The target is a DUF3052 domain-containing protein from Bacteroidota.

Target sequence: MTPLLKKLNYKAQSEVVIISLPEDLQYLITDFGITADVITDAAKAKSVQFLMAFCTKQSEVDEVAQTILPKIEGDGVVWFVYPKGTSKRYKCEFNRDNGWQLVGKQGFEGVRMVAVDEDWSALRFRKVQHIKTMTRSFAMTKEGKDKAKK

Starting minibinder sequence: SREEEELVVEMVDGFSLEQKKELLGRMVRKYGRHQRAGHPQLERLKRYAQLVMSRMTEREIQQVGRRLSPEYQRVFRQLYRAYRREKRRGGLPR

Predicted starting complex, target first:
Amino acid sequence: MTPLLKKLNYKAQSEVVIISLPEDLQYLITDFGITADVITDAAKAKSVQFLMAFCTKQSEVDEVAQTILPKIEGDGVVWFVYPKGTSKRYKCEFNRDNGWQLVGKQGFEGVRMVAVDEDWSALRFRKVQHIKTMTRSFAMTKEGKDKAKK
Amino acid sequence: SREEEELVVEMVDGFSLEQKKELLGRMVRKYGRHQRAGHPQLERLKRYAQLVMSRMTEREIQQVGRRLSPEYQRVFRQLYRAYRREKRRGGLPR
Repeated sequence: MTPLLKKLNYKAQSEVVIISLPEDLQYLITDFGITADVITDAAKAKSVQFLMAFCTKQSEVDEVAQTILPKIEGDGVVWFVYPKGTSKRYKCEFNRDNGWQLVGKQGFEGVRMVAVDEDWSALRFRKVQHIKTMTRSFAMTKEGKDKAKK
Repeated sequence: SREEEELVVEMVDGFSLEQKKELLGRMVRKYGRHQRAGHPQLERLKRYAQLVMSRMTEREIQQVGRRLSPEYQRVFRQLYRAYRREKRRGGLPR
């Protein structure tokens, strides 16, 4: 178990869903697997409390938004993990500020970022109803934009 | 590594008591299943269970053991004995 799990707000959830994990990050299955059951097949996920979705293409973000985000229960932890702009190994079709329209339609707003490693950034999303304050840089829903004005 | 284990302890210290109890119970059951299968991560799982126990009182640890099915109570006693041995040796982070 690594400092990364603490940075990702892992709180001993019994199941962790990890989608499209890169081969060089397979150690995360082992690390999470010490304390949780790790689910890597989206079809097997039913009630999701902790999600890491690795995406490099807009279509992948949109697919997760449409098929997995509806399964998020309560204030479940949601991370979209994507290549940094400085990555020499990976290209990304979207960025922190663009590409999240379907995620927003599911009622989620981005709330903070952490670095996974030198190639990958993680952006946390939360359901707007669980967010007490918003910064303008992450507000994408009408409710989130209204909260950011305060 | 020792640094990694200290970070695990710090993270576990941030959990509620109920989260610690749920985690420990899950680790005992996972250990029992993996022990029968001969899984290569058994020693790592055992070590992490000891780290979680080290962040709980004796009474709290025993409450987890009593909640388990009879099958897993035997596994719990095995893990608890290993924890007690490591604690006596001073082999657990502060």

All structures and binding changes described here are predictions from a computational model, not measurements.

## Round 1: R36A

R36A, in binder helix 2, is predicted to be tolerated. Neither arginine nor alanine keeps a steady contact with the target, so shortening the side chain probably takes nothing from the interface. The starting design remains the parent sequence, the best so far, on which each new substitution is made.

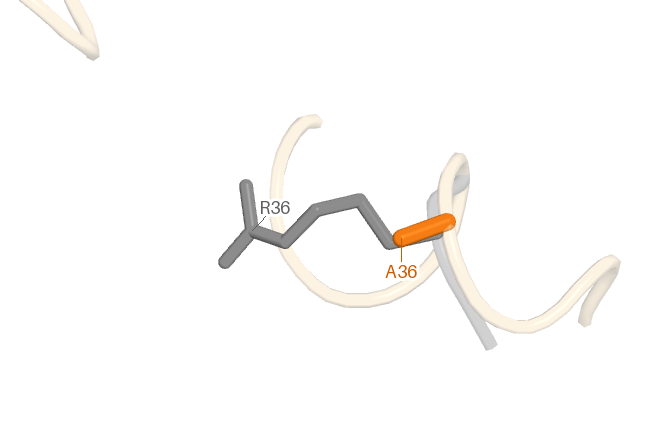
R36A is shown with the old side chain in gray and the new one in orange; target residues, blue in close-ups, are too distant to appear here. Each close-up shows one of several predicted models, with close polar atoms joined by dashes; the description keeps to bonds found in a majority of the models.

## Round 2: R44M

With R44M in helix 3, predicted binding is unchanged. Arginine forms a salt bridge with target D31 and rests against target I34, while methionine keeps only the I34 contact. The charge pair appears dispensable, but the substitution brings no gain and is not kept.

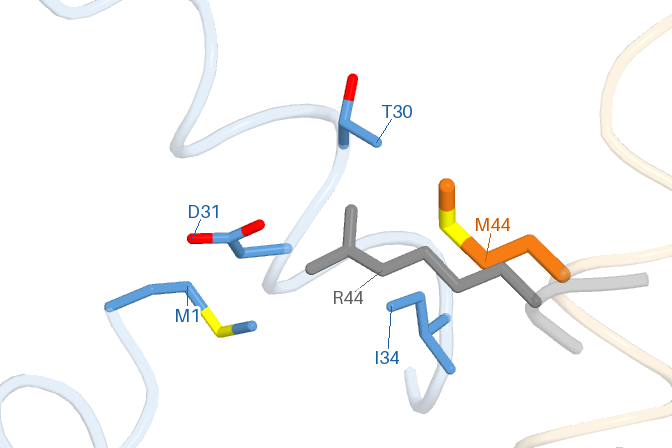
R44M is shown with target M1, T30, D31 and I34.

## Round 3: R26F

R26F, in helix 2, is predicted to impair binding. Arginine hydrogen-bonds to the backbone of target A12 and T35 and lies against S14. Phenylalanine has no side-chain donors for these bonds, which may be why the variant cannot be placed reliably on the target. Arginine stays.

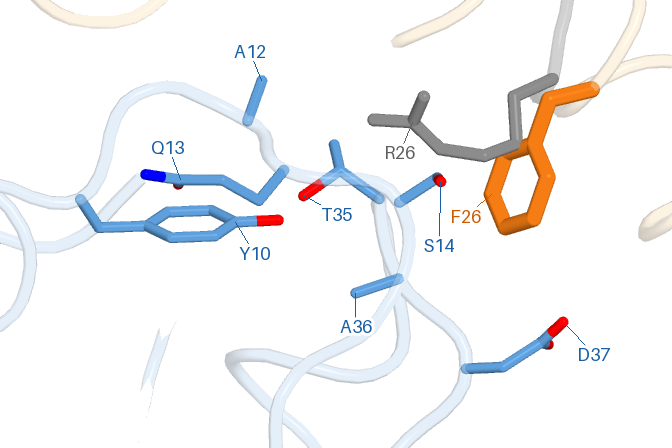
R26F appears among target residues including A12, S14 and T35.

## Round 4: L23E

The helix 2 substitution L23E is predicted to be tolerated. Leucine sits against target T35, whereas glutamate only grazes A12 and T35. Binder R26 loses its bond to target A12, and binder F15 leaves target K11. New contacts may compensate, as binder E4 reaches target T2 and binder L7 reaches target M1 and K6. The parent sequence stands.

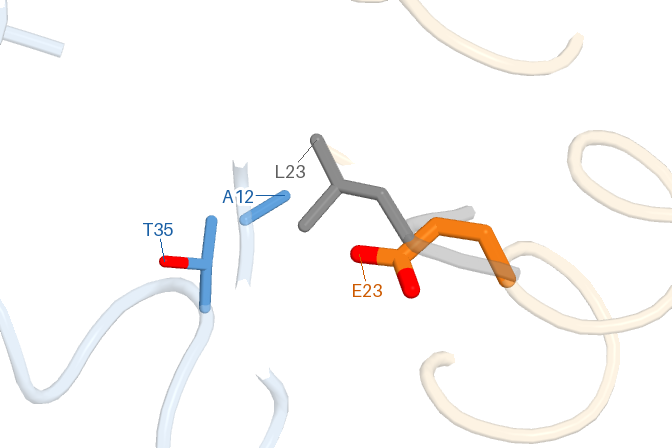
L23E is drawn beside target A12 and T35.

## Round 5: E10Y

E10Y, in helix 1, makes the design less likely to bind, by the model. Glutamate forms a salt bridge with target K6, which neutral tyrosine cannot replace. That loss is a plausible cause, though the variant's docking is too uncertain to show new contacts. The substitution is discarded.

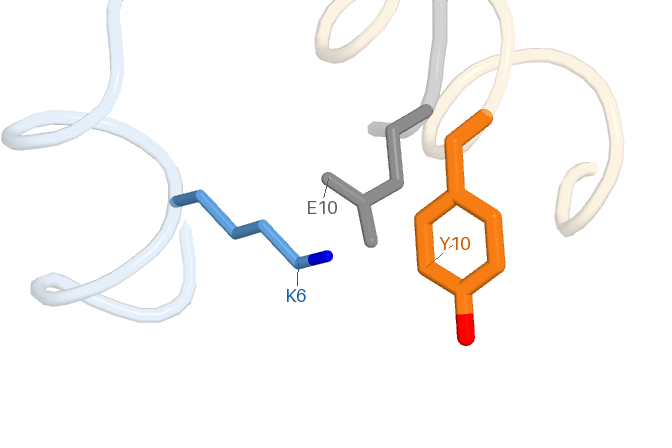
E10Y is shown with target K6.

## Round 6: E10S and R26P

Together, E10S and R26P are predicted to be damaging. They remove the side chains that pair with target K6 and bond to the target backbone at A12 and T35, and proline may also distort helix 2. No dependable complex emerges, and the two effects cannot be separated. Neither substitution is kept.

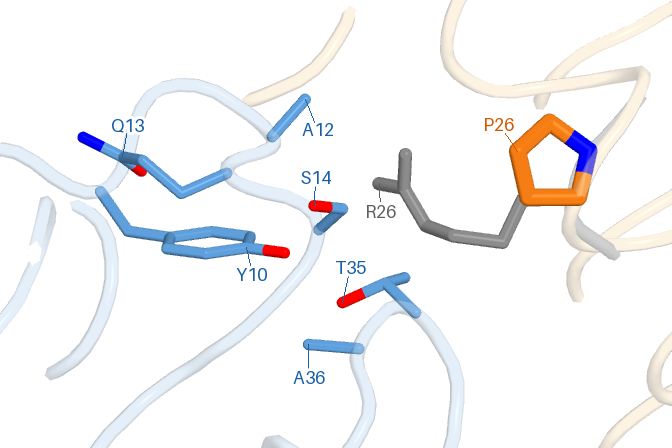
R26P, with the variant overlaid on the parent's pose, is shown near target A12, S14 and T35.

## Round 7: L23F

L23F is predicted to be strongly advantageous. Where leucine meets only target T35, phenylalanine spans A12 and T35, suggesting that the broad ring fills this space better in the present setting. Binder E3, L7 and M11 gain contacts with target P3, M1 and K11, respectively, while binder F15 loses K11. This variant becomes the parent sequence.

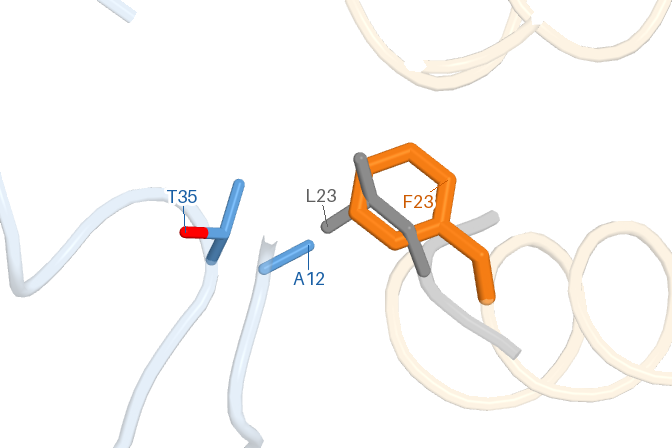
L23F appears next to target A12 and T35.

## Round 8: L7F

Predicted binding is reduced by L7F, in helix 1. Leucine lies along target M1, T2 and P3, but phenylalanine shifts to M1, L5 and K6. The ring may fit the target's N-terminus less well, even though binder E4 gains target M1 and binder K30 adds packing against target A36. Leucine is retained.

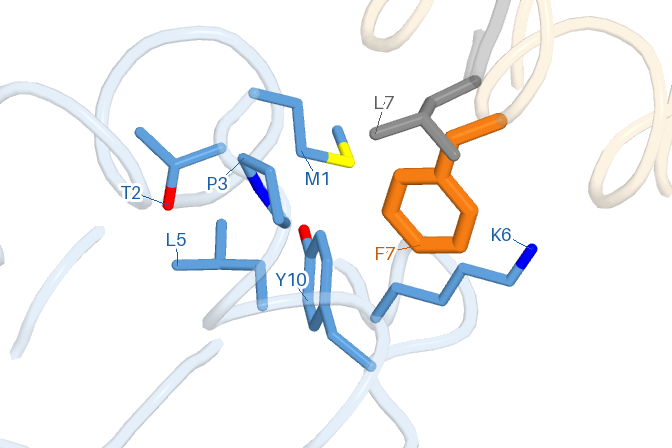
L7F is shown with target M1, T2, P3, L5, K6 and Y10.

## Round 9: F23L and Q41D

Combining F23L with the loop substitution Q41D is predicted to impair binding severely. The restored leucine keeps target T35 but loses A12, and aspartate gives up glutamine's contacts with target T30 and I34. The contacts that binder E3, L7 and M11 gained in round 7 also vanish. Either substitution could contribute, and the parent sequence keeps F23 and Q41.

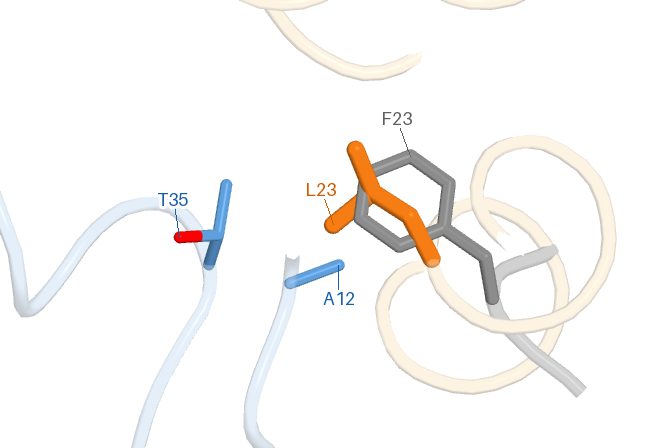
F23L is drawn with target A12 and T35.

## Round 10: E10D and F23N

E10D with F23N leaves the design far less likely to bind, by the model. Aspartate keeps the charge but has less reach toward target K6, while small, polar asparagine is probably a poor replacement for the ring against target A12 and T35. With no reliable placement of the variant, both explanations remain tentative. The pair is dropped.

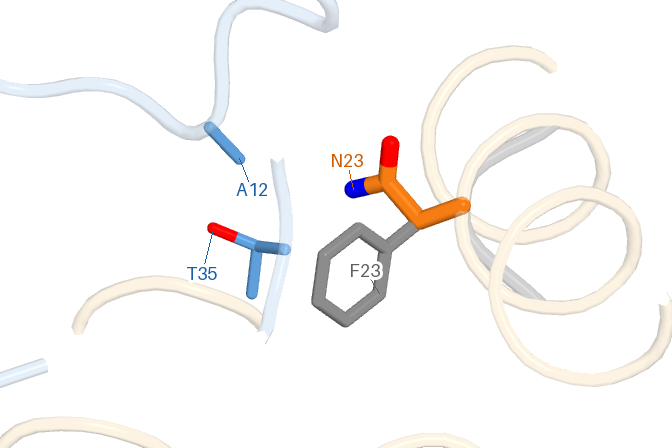
F23N, with the variant superimposed on the parent's pose, is shown by target A12 and T35.

## Round 11: R44A

R44A leaves predicted binding essentially unchanged. The salt bridge to target D31 disappears again, yet even alanine reaches target I34. Binder Q41 trades packing against target T30 for a bond to its backbone, binder E4 gains target M1, and binder E3 loses target P3. Position 44 seems to need neither length nor charge, and the parent sequence stays.

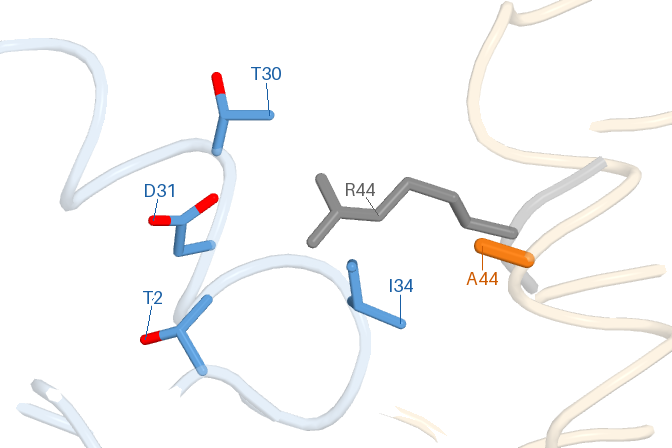
R44A appears with target T2, T30, D31 and I34.

## Round 12: K30N and R33H

K30N and R33H, both in helix 2, are predicted to be tolerated. Lysine bonds to the backbone of target G33 and A36, touches I34 and T35, and forms a salt bridge with D37. Asparagine instead bonds to the backbone of target I34, and histidine loses arginine's glancing contact with target D37. The lysine's network thus seems less important than it looks. Neither substitution is carried forward.

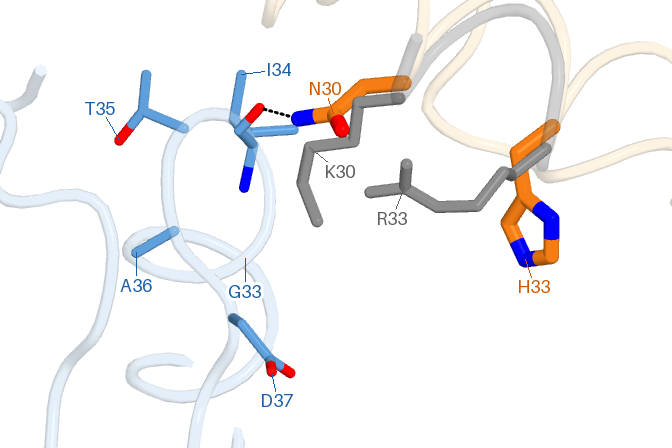
K30N and R33H are shown along target G33 to D37.

## Round 13: R74P

R74P, in helix 5, is predicted to be neutral. Neither residue engages the target steadily. Proline can disrupt a helix, but any disturbance here apparently spares the interface. The parent sequence is retained.

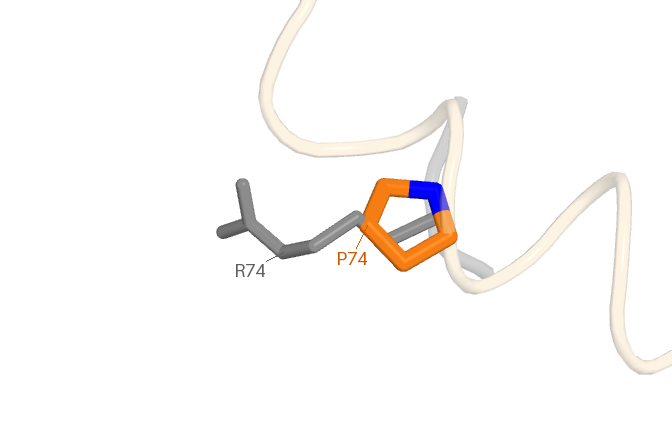
R74P is shown with no target residue near enough to draw.

## Round 14: F23L and L45V

Pairing F23L with L45V, in helix 3, is predicted to improve binding. This time binder L23 holds both target A12 and T35, as phenylalanine does, and valine preserves the contact with target I34. Binder V8 and Y48 gain target M1, and binder M27 gains target I34. The shorter valine may let the helices settle more closely, making the ring at position 23 unnecessary. Both substitutions enter the parent sequence.

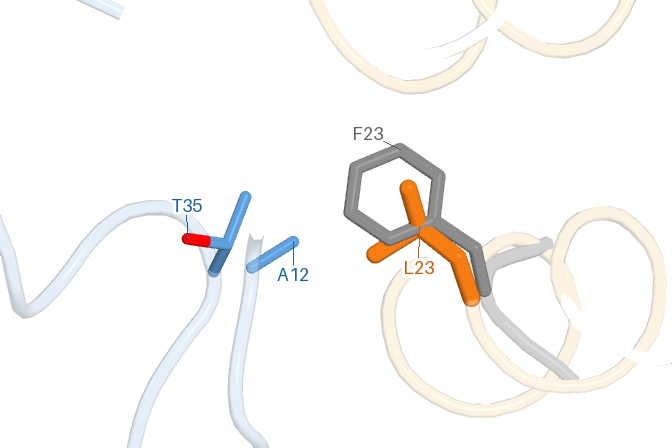
F23L is shown beside target A12 and T35.

## Round 15: V8K

V8K, in helix 1, is predicted to be highly damaging. Valine lies against target M1, whereas lysine meets T2 instead. Binder L7 loses target M1 and K6, and binder E3 loses target P3, although binder F15 gains target K11. A long, charged side chain probably upsets the nonpolar packing around the target's methionine. Valine stays.

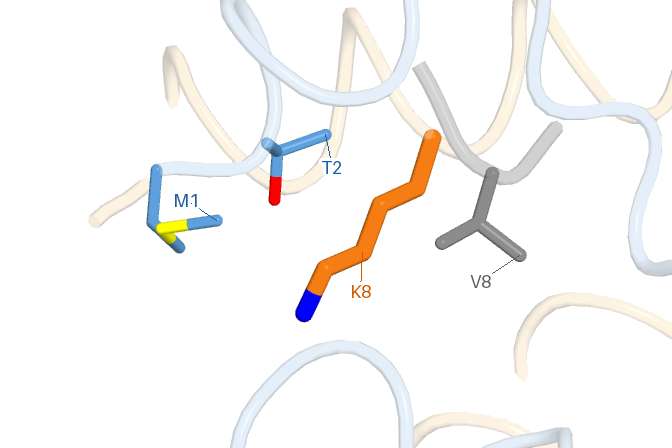
V8K is drawn with target M1 and T2.

## Round 16: E4W and R26S

Predicted binding is greatly reduced by E4W, in helix 1, together with R26S. Bulky tryptophan replaces a glutamate that touches target M1, and serine is probably too short to bridge the target backbone at A12 and T35. The variant's position on the target is uncertain, and neither substitution can be singled out. Both are discarded.

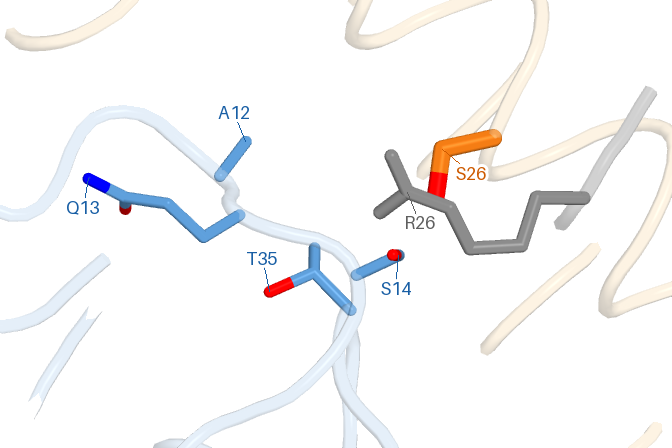
R26S appears with target A12, Q13, S14 and T35.

## Round 17: Q63A

Q63A, in helix 4, is predicted to be tolerated. Neither glutamine nor alanine makes a lasting target contact, which probably explains the indifference. The substitution is not adopted.

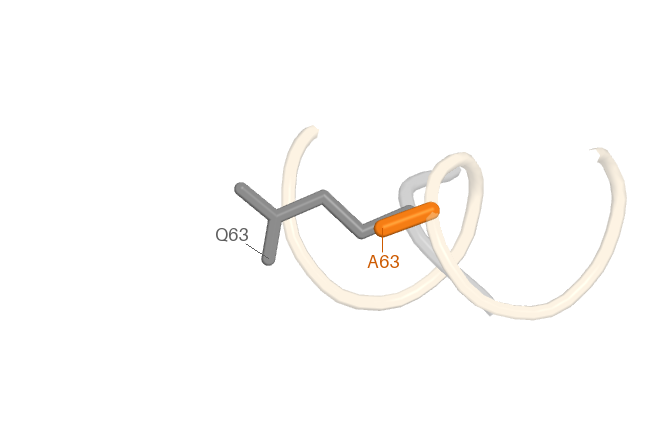
Q63A is shown without target residues, as none lies close enough.

## Round 18: M11D and R26V

M11D, in helix 1, combined with R26V is predicted to impair binding sharply. Methionine nestles against target M1, K11 and A12, where aspartate's charge could be costly to bury. Valine cannot supply arginine's bonds to target A12 and T35. Either change may be responsible, and the model settles on no convincing complex. The parent sequence stands.

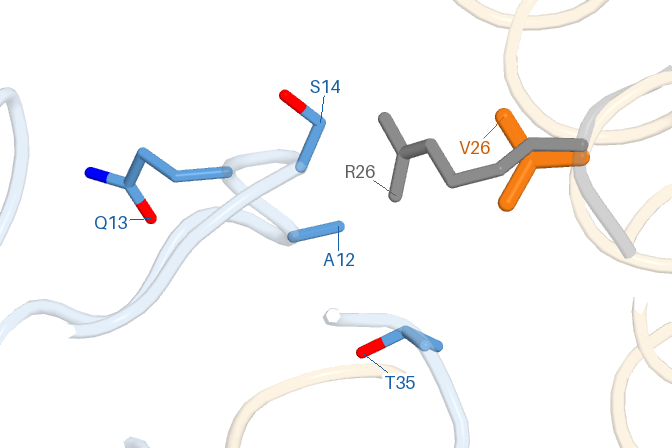
R26V, with the variant laid over the parent's pose, is shown with target A12, Q13, S14 and T35.

## The final design

The best design overall comes from round 14: SREEEELVVEMVDGFSLEQKKELLGRMVRKYGRHQRAGHPQLERVKRYAQLVMSRMTEREIQQVGRRLSPEYQRVFRQLYRAYRREKRRGGLPR

Its predicted binding is greatly improved over the start, and its interface is modelled with confidence. Because position 23 has returned to leucine, L45V is the only net substitution and accounts for that difference.

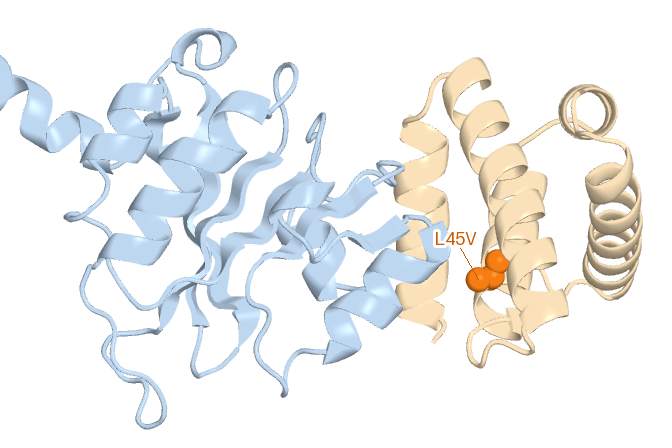
The final complex shows the target in pale blue and the binder in pale orange, with the L45V side chain as orange spheres.

## What this target wants

The predictions favor nonpolar side chains of well-matched size around target M1, A12, I34 and T35. Binder L7, V8 and M11 cover the target's N-terminal region, while binder M27, V45 and Y48 gather around target I34. Size preferences appear to depend on neighbors: phenylalanine is favored at binder position 23 when position 45 is leucine, but L23 with V45 does better still.

Among polar contacts, the predictions favor binder R26, whose long side chain donates hydrogen bonds to the backbone of target A12 and T35, and binder E10, which pairs with target K6. Every variant that replaces either fares worse. The salt bridges from binder K30 and R44 appear optional, and the substitutions at noncontacting binder positions 36, 63 and 74 make little difference.

By the model, the changes to avoid are replacing binder R26 or E10, enlarging binder L7 to phenylalanine, and putting lysine at binder position 8, beside target M1.